# Minibinder variants against a TPP-binding domain protein

The target was the thiamine pyrophosphate enzyme N-terminal TPP-binding domain-containing protein from the Nitrospinae/Tectomicrobia group.

Target sequence: MSERGASAAKTLARFEALGFTHVLMLPDSESRLLYDAVGRSASIRLITPCREGESMAIAAGLWAGGKKPLVVLQCTGLMEAGDALRGCGLGPRIPLRLVVGWRGYAGAIASKKPIDSAYTYTGPLLSAWGIPHWHLMRDEDLPLLDTMDRTAGETSLPAAVVTGHTFRP

Starting binder sequence: MTPEEIAERLRKYWEERADEFKLGIKILKENIVIQKVTSLETNEIFTFVFVITDDGPARIVAVHTEIADN

Co-folded model of the target and the binder:
Amino acid sequence: MSERGASAAKTLARFEALGFTHVLMLPDSESRLLYDAVGRSASIRLITPCREGESMAIAAGLWAGGKKPLVVLQCTGLMEAGDALRGCGLGPRIPLRLVVGWRGYAGAIASKKPIDSAYTYTGPLLSAWGIPHWHLMRDEDLPLLDTMDRTAGETSLPAAVVTGHTFRP
Amino acid sequence: MTPEEIAERLRKYWEERADEFKLGIKILKENIVIQKVTSLETNEIFTFVFVITDDGPARIVAVHTEIADN
């Protein structure tokens, strides 16, 4: 795995090993294989909200109920969910765990043209919110999910992993 | 979890953070928990309404307001 994306199956296995009980996720072309894999999991409940801000609220509620939720969303969804992320995670110090897609990044470097400006804001926004984040680009980066999970738990604040490529088999 | 179990979990969590937040919690009916968390630093009130089902989603209304009295 020298360059492109993480395996959806291996990523799901990592979610399961970390003890996530629920994944809040909207379908998206770069994460479709992950979405399908999570949907087949015997141990993780997939929830597909109508909008990304709703994912933050549902995750906070699941957390309050003793569950371990993971929010998976695209960079455009991160922008849409910003106020909910503030109100459900940052402000009240609730440790929401996030996987954020970086749609447009891989295409922009391959085509030498921006495809979607949203990915350019992902890092700056996470940094402005003080959310530690790491880039998951391939299978070898999957342990960063463990790092993100541990960081959120230790700080009682959100932490994120940013996925740079389409998930693959 | 029952509403009472959720409320107890929330009280324990916020007691550990009592130097930063003030907690108000109320249970309505058999399946609704209202949590108001006031930041002592900013005076922001975060209002959470949890609707509890067996294994369904909990819903939160995050209200990031000025000092609202309600």

All structures and binding outcomes here were computed, not measured.

## F to W at position 46 and F to L at position 50

Both mutations lay in binder strand 4, where F46 rested on target G87, G91 and P92, and F50 on target G61 and A64. The variant showed a loss of predicted affinity and was dropped. It could not be placed reliably on the target, so no contacts explained the loss.

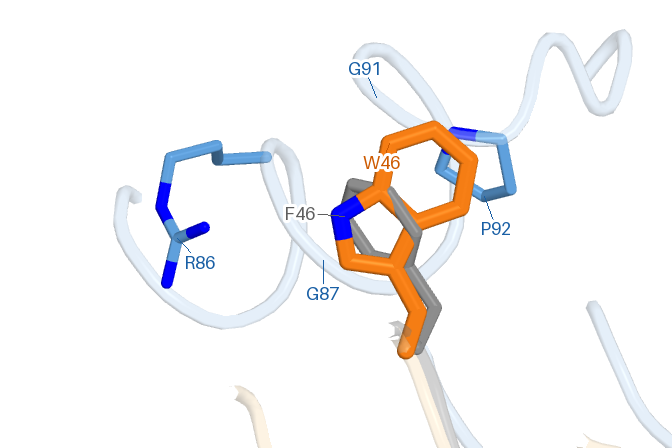
F to W at position 46, overlaid on the parent's pose, with the old side chain gray, the new one orange, and target R86, G87, G91 and P92 blue. Here and below, any dashes link polar atoms that lie close in one sampled model; the text follows the consensus of the predictions, so the two can differ.

## E to Y at position 44

Binder E44, in strand 4, formed a salt bridge with target R86. Predicted binding was impaired under this mutation, and E44 stayed. The new pose was uncertain, but a neutral tyrosine cannot form a salt bridge, which may have been the cost.

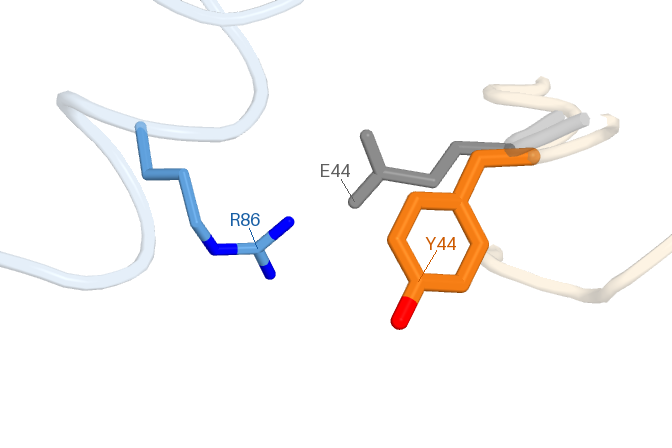
E to Y at position 44, overlaid on the parent's pose beside target R86.

## K to S at position 29 and P to E at position 57

Neither binder K29, in strand 2, nor P57, in strand 5, touched the target consistently. The mutations left the binder's modelled hold far tighter, and this design became the parent sequence.

S29 made no lasting contact, whereas E57 hydrogen-bonded to target H22, lay against H22 and L62, and formed a salt bridge with R45. Binder I6 lost contact with target G65. An acid suited to these polar and basic neighbours was the likelier cause, although this design did not separate the mutations.

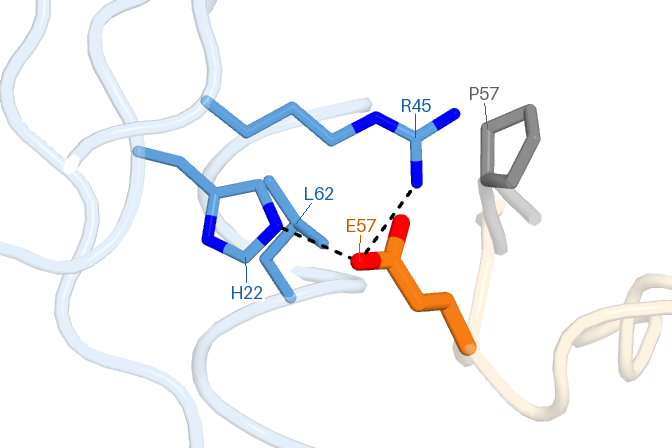
P to E at position 57, with the old binder overlaid on the new pose near target H22, R45 and L62.

## I to L at position 6

Binder I6, in helix 1, now had no stable target contact. Our model suggested that leucine enhanced recognition of the target, and it was carried forward. L6 settled against target A64, while binder L10 drew back from that residue. Leucine branches farther from the backbone than isoleucine, which may have suited both the helix and the approach to alanine's methyl group.

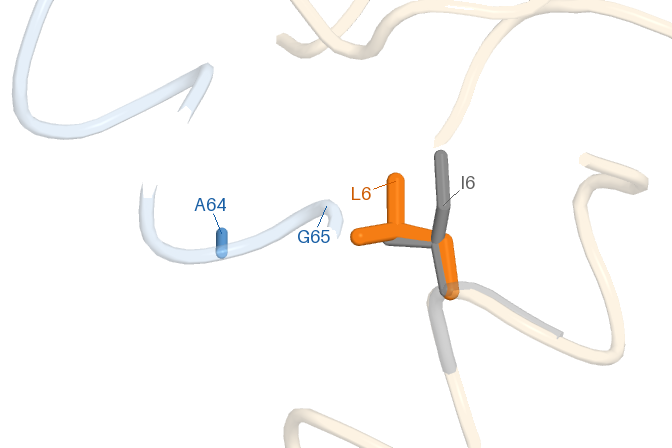
I to L at position 6, with target A64 and G65.

## K to P at position 26

Binder K26 sat in a loop without persistent target contact. With proline there, the binder was predicted to bind more readily, and this became the parent sequence.

P26 did not engage the target either. However, binder W14 gained a hydrogen bond to the backbone of target P92 and left target W63, while binder F48 shifted from target I94 to P92. Proline restricts backbone motion, so a stiffer loop may have acted indirectly.

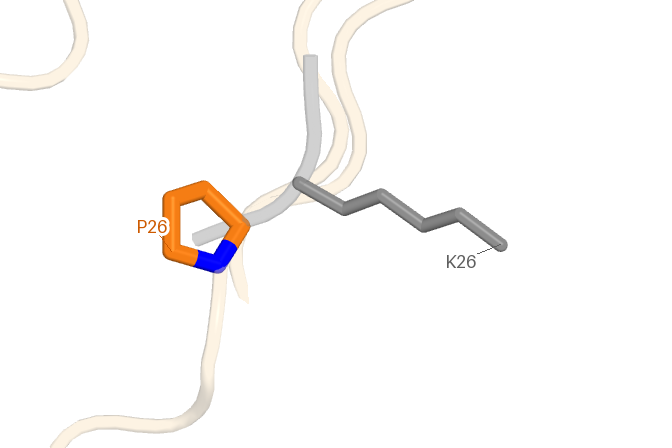
K to P at position 26, with no target residue near enough to draw.

## T to I at position 65

Binder T65, in strand 5, hydrogen-bonded to target R86. With isoleucine, the complex was expected to form about as readily, and the parent sequence stood. I65 leaned against target R86, so nonpolar contact may have offset the missing hydrogen bond.

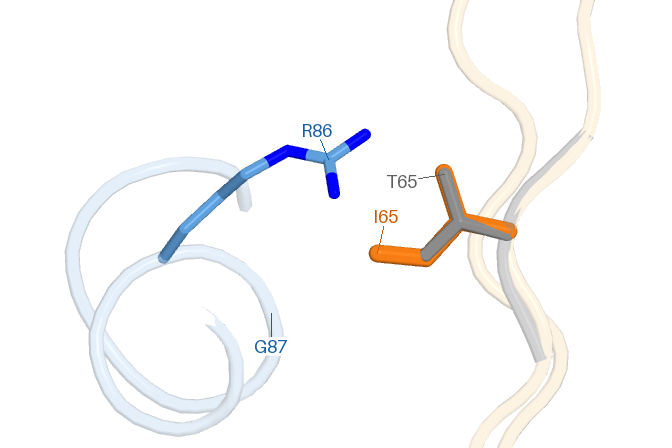
T to I at position 65, with target R86 and G87.

## R to V at position 9 and R to E at position 59

Binder R9, in helix 1, hydrogen-bonded to the backbone of target A64 and touched G65. Binder R59, in strand 5, lay on target I58 and L62, near the similarly charged R45. The variant showed a large loss of predicted affinity and was dropped.

V9 only grazed target A64, and E59 scarcely reached target G61. Target L62 also lost its contact with binder E57 and its backbone hydrogen bond with binder A58. The arginines' reach apparently outweighed any relief of charge repulsion, though neither mutation was tested alone.

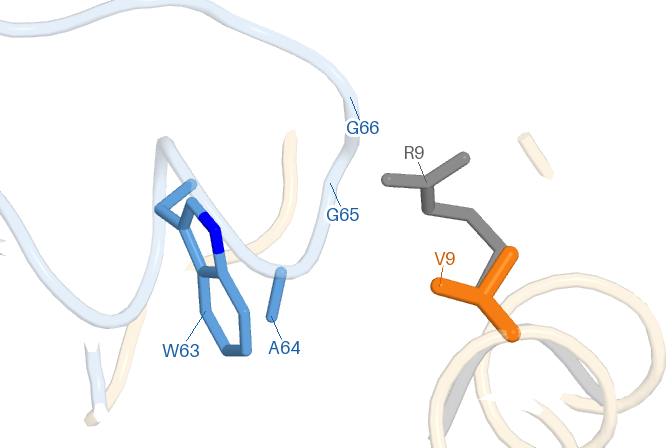
R to V at position 9, with target W63, A64, G65 and G66.

## L to F at position 6 and F to Y at position 21

Binder L6 touched target A64, and binder F21, in strand 1, covered target G91, P92 and R93. Predicted binding was severely impaired, and neither mutation was kept.

F6 reached target A64 and G65. Y21 hydrogen-bonded to the backbone of target G91 and R93 while resting on P92 and R93, but binder E20 no longer lay against target R93. These contacts did not readily explain so large a loss.

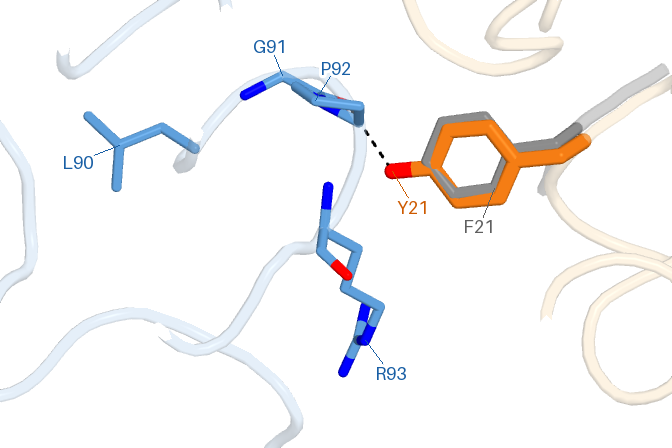
F to Y at position 21, with target L90, G91, P92 and R93.

## E to P at position 57

Binder E57 engaged target H22, R45 and L62. Restoring proline left the modelled hold far looser than in the parent sequence, which was retained. P57 touched target L62 and K67 without the hydrogen bond or salt bridge, and binder R59 came away from target I58. With S29 still present, this design isolated the value of glutamate, probably through its polar contacts.

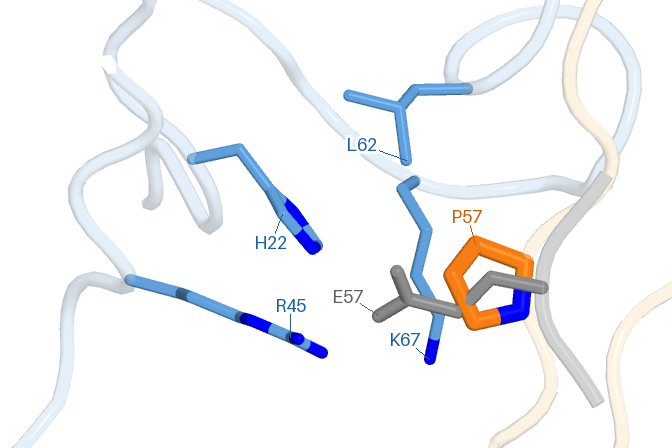
E to P at position 57, with target H22, R45, L62 and K67.

## E to P at position 57 and A to V at position 58

Binder E57 met target H22, R45 and L62, and its strand neighbour A58 shared a backbone hydrogen bond with target L62. Our model suggested that the mutations greatly hindered recognition, and both were discarded.

P57 touched only target L62, while V58 met target G61 and G65 without the backbone bond. Binder R9 and F50 lost target G65 and G61, respectively, and binder D55 lost its salt bridge to target R45. Given the previous design, proline alone could have accounted for the loss.

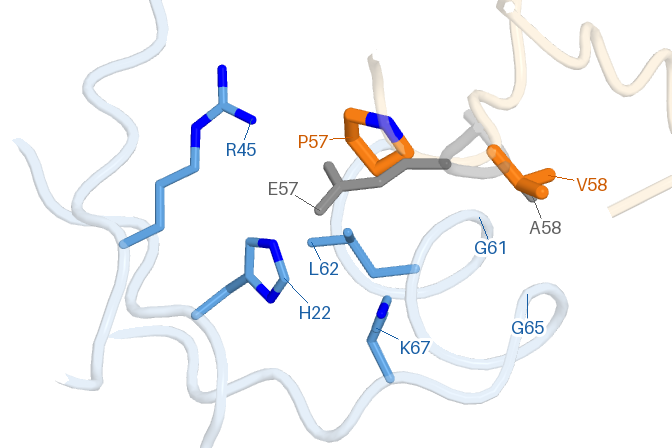
E to P at position 57 and A to V at position 58, with target H22, R45, G61, L62, G65 and K67.

## Y to Q at position 13

Binder Y13, in helix 1, lay against target W63 and hydrogen-bonded to the backbone of R93. With glutamine, the binder was predicted to bind less readily, so Y13 stayed.

Q13 kept the W63 contact but not the bond. Binder W14 gained contact with target W63 and binder R17 bonded to the target R93 backbone, but binder L6 and F21 lost target A64 and G91, respectively. A flexible amide probably spanned this site less well than a polar ring.

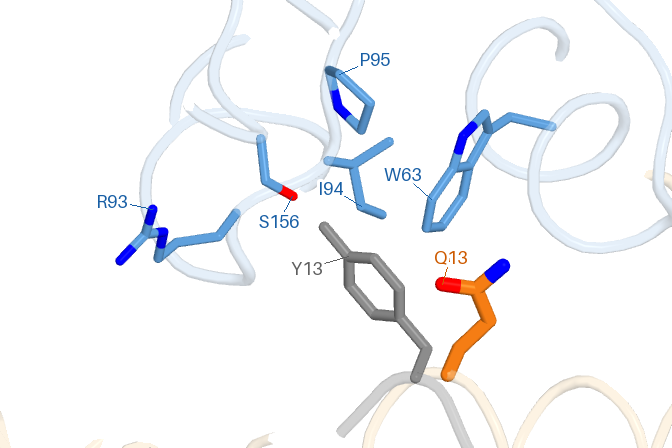
Y to Q at position 13, with target W63, R93, I94, P95 and S156.

## R to Q at position 17 and R to K at position 59

Binder R17, in helix 1, hydrogen-bonded to target S156 near the positive R93, while binder R59 rested on target I58 and L62. With both mutations, the complex was expected to form far less readily, and neither was kept.

Q17 hydrogen-bonded to target R93 and binder Y13 to target S156, but K59 made no lasting contact. Binder A58 lost its backbone bond, and binder E20 and F50 no longer rested on target R93 and G61, respectively. Positive charge alone seemed insufficient at position 59, though Q17 may have shared the blame.

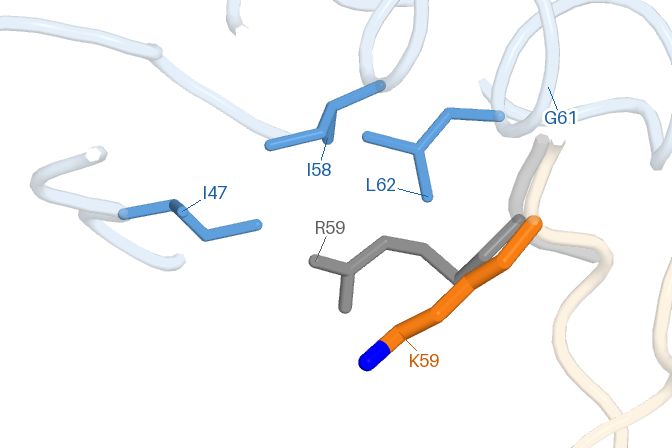
R to K at position 59, with target I47, I58, G61 and L62.

## E to R at position 57

Binder E57 paired with target R45 and touched H22 and L62. The charge reversal brought a large loss of predicted affinity and was dropped. R57 sat near target R45 with none of glutamate's interactions, binder A58 lost its backbone bond, and binder F50 left target G61. Repulsion between the arginines probably unsettled this strand.

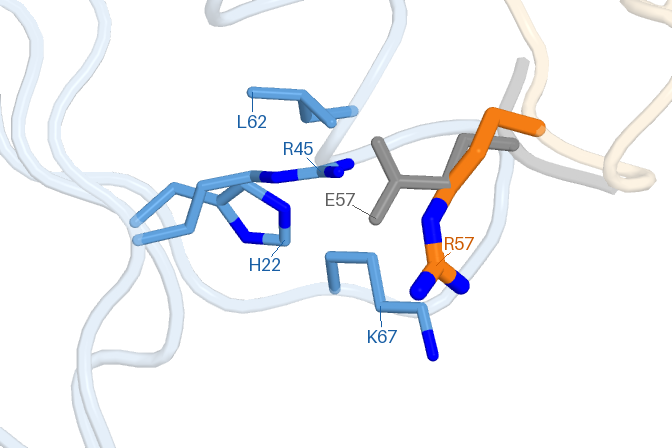
E to R at position 57, with target H22, R45, L62 and K67.

## Y to E at position 13 and F to I at position 46

Binder Y13 linked target W63 and R93, and binder F46 covered target G87, G91 and P92. Predicted binding was greatly impaired, and the parent sequence stood. No dependable pose emerged, so the removal of two aromatic rings was only a plausible explanation.

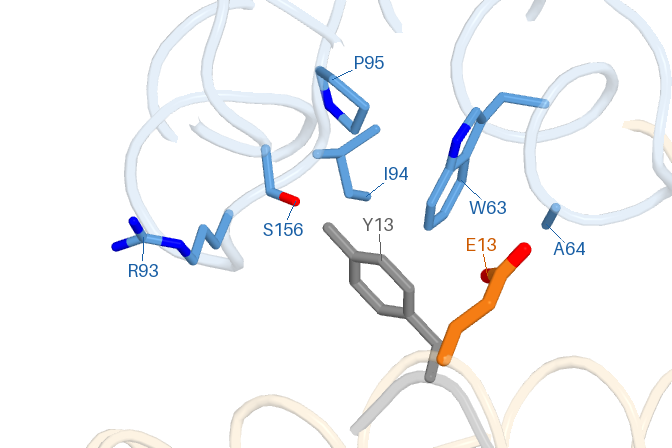
Y to E at position 13, overlaid on the parent's pose, with target W63, A64, R93, I94, P95 and S156.

## M to S at position 1

Binder M1, in the N-terminal loop, rested on target G65. Serine left the modelled hold far looser and was rejected. S1 hydrogen-bonded to the backbone of target G65, binder R9 reached target G66, and binder Y13 bonded to target S156. Methionine's nonpolar surface may have mattered, but the contacts did not account for the size of the loss.

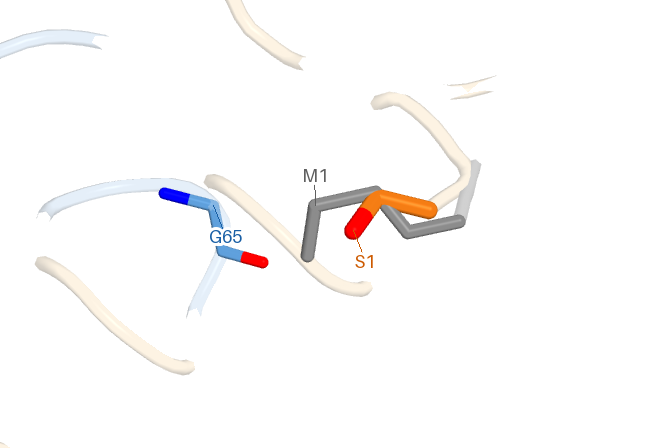
M to S at position 1, with target G65.

## F to W at position 46

Binder F46 lay over target G87, G91 and P92. Our model suggested that tryptophan by itself hindered recognition, so F46 stayed. W46 kept those contacts and added target R86, but binder T65 lost its hydrogen bond to that arginine and binder F21 left target G91. The larger ring probably crowded its neighbours.

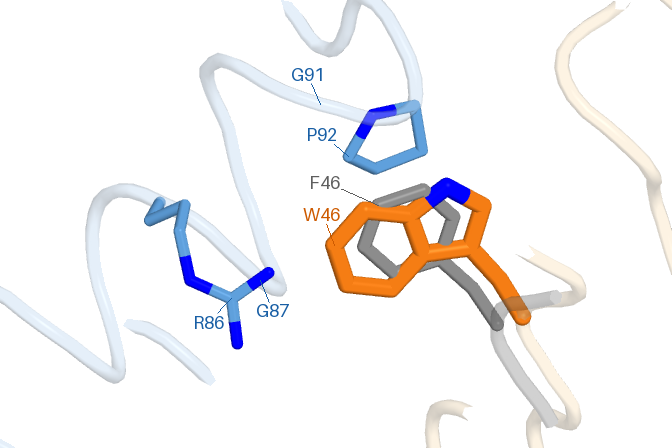
F to W at position 46, with target R86, G87, G91 and P92.

## Y to H at position 13

Binder Y13 touched target W63 and bonded to the R93 backbone. With histidine, the binder was predicted to bind much as before, and the parent sequence was retained. H13 preserved both interactions, although binder W14 lost target I94. A ring able to donate a hydrogen bond appeared sufficient.

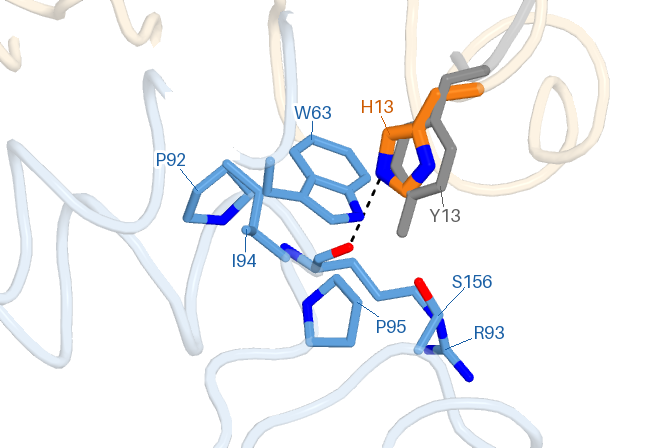
Y to H at position 13, with target W63, P92, R93, I94, P95 and S156.

## L to M at position 10

Binder L10, in helix 1, only brushed target A64. With methionine, the complex was expected to form about as readily, and L10 stayed. M10 made the same marginal contact, so this nonpolar exchange probably altered little.

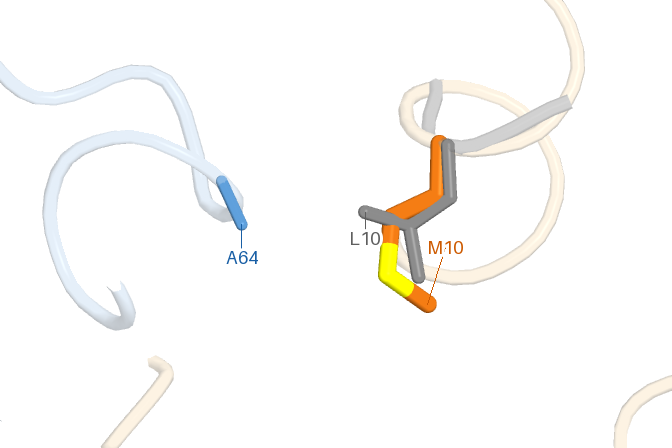
L to M at position 10, with target A64.

## A to V at position 58

Binder A58 shared a backbone hydrogen bond with target L62. The variant roughly matched the parent sequence in predicted affinity and was not adopted. V58 kept the bond and touched target G61 and G65, which binder F50 and R9 respectively gave up. These exchanges may have cancelled, further implicating proline in the earlier double mutation.

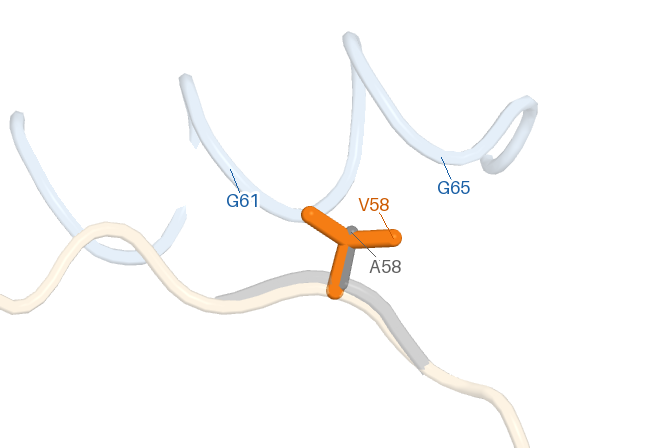
A to V at position 58, with target G61 and G65.

## The best design and what the predictions favored

The best design carried I to L at position 6, K to P at position 26, K to S at position 29 and P to E at position 57. Its predicted binding was far better than at the start, and its interface was modelled with confidence.

Final binder sequence: MTPEELAERLRKYWEERADEFKLGIPILSENIVIQKVTSLETNEIFTFVFVITDDGEARIVAVHTEIADN

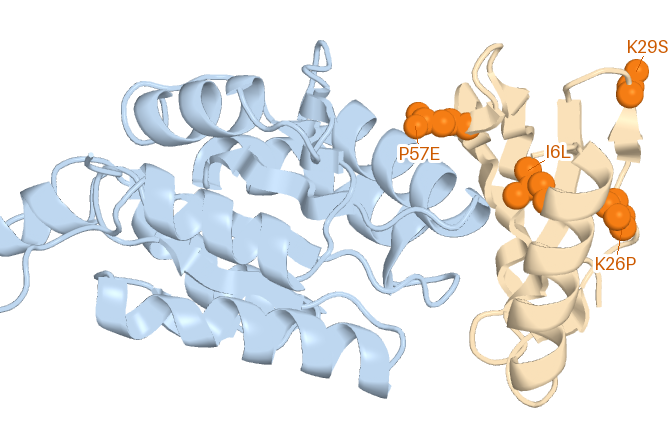
The final complex, with the target pale blue, the binder pale orange and side chains that differ from the start as orange spheres.

The predictions most clearly favored glutamate at binder position 57, facing target H22 and R45. Beside it, they accepted alanine or valine at 58, with the backbone bond to target L62 intact. Near target A64 and G65 they favored binder L6 and M1, and between target W63 and R93, a hydrogen-bonding ring at binder position 13. Binder E44 suited target R86, binder F46 suited target G87, G91 and P92, and binder P26 appeared to help indirectly. Support for keeping binder R9, R17, F21, F50 and R59 came only from paired mutations.

The predictions disfavored proline or arginine at binder position 57, serine at 1, glutamine at 13, tyrosine at 44 and tryptophan at 46. Overall, they favored acids facing target R45 and R86, and nonpolar side chains sized to cover the target's glycine-rich patches without displacing their neighbours.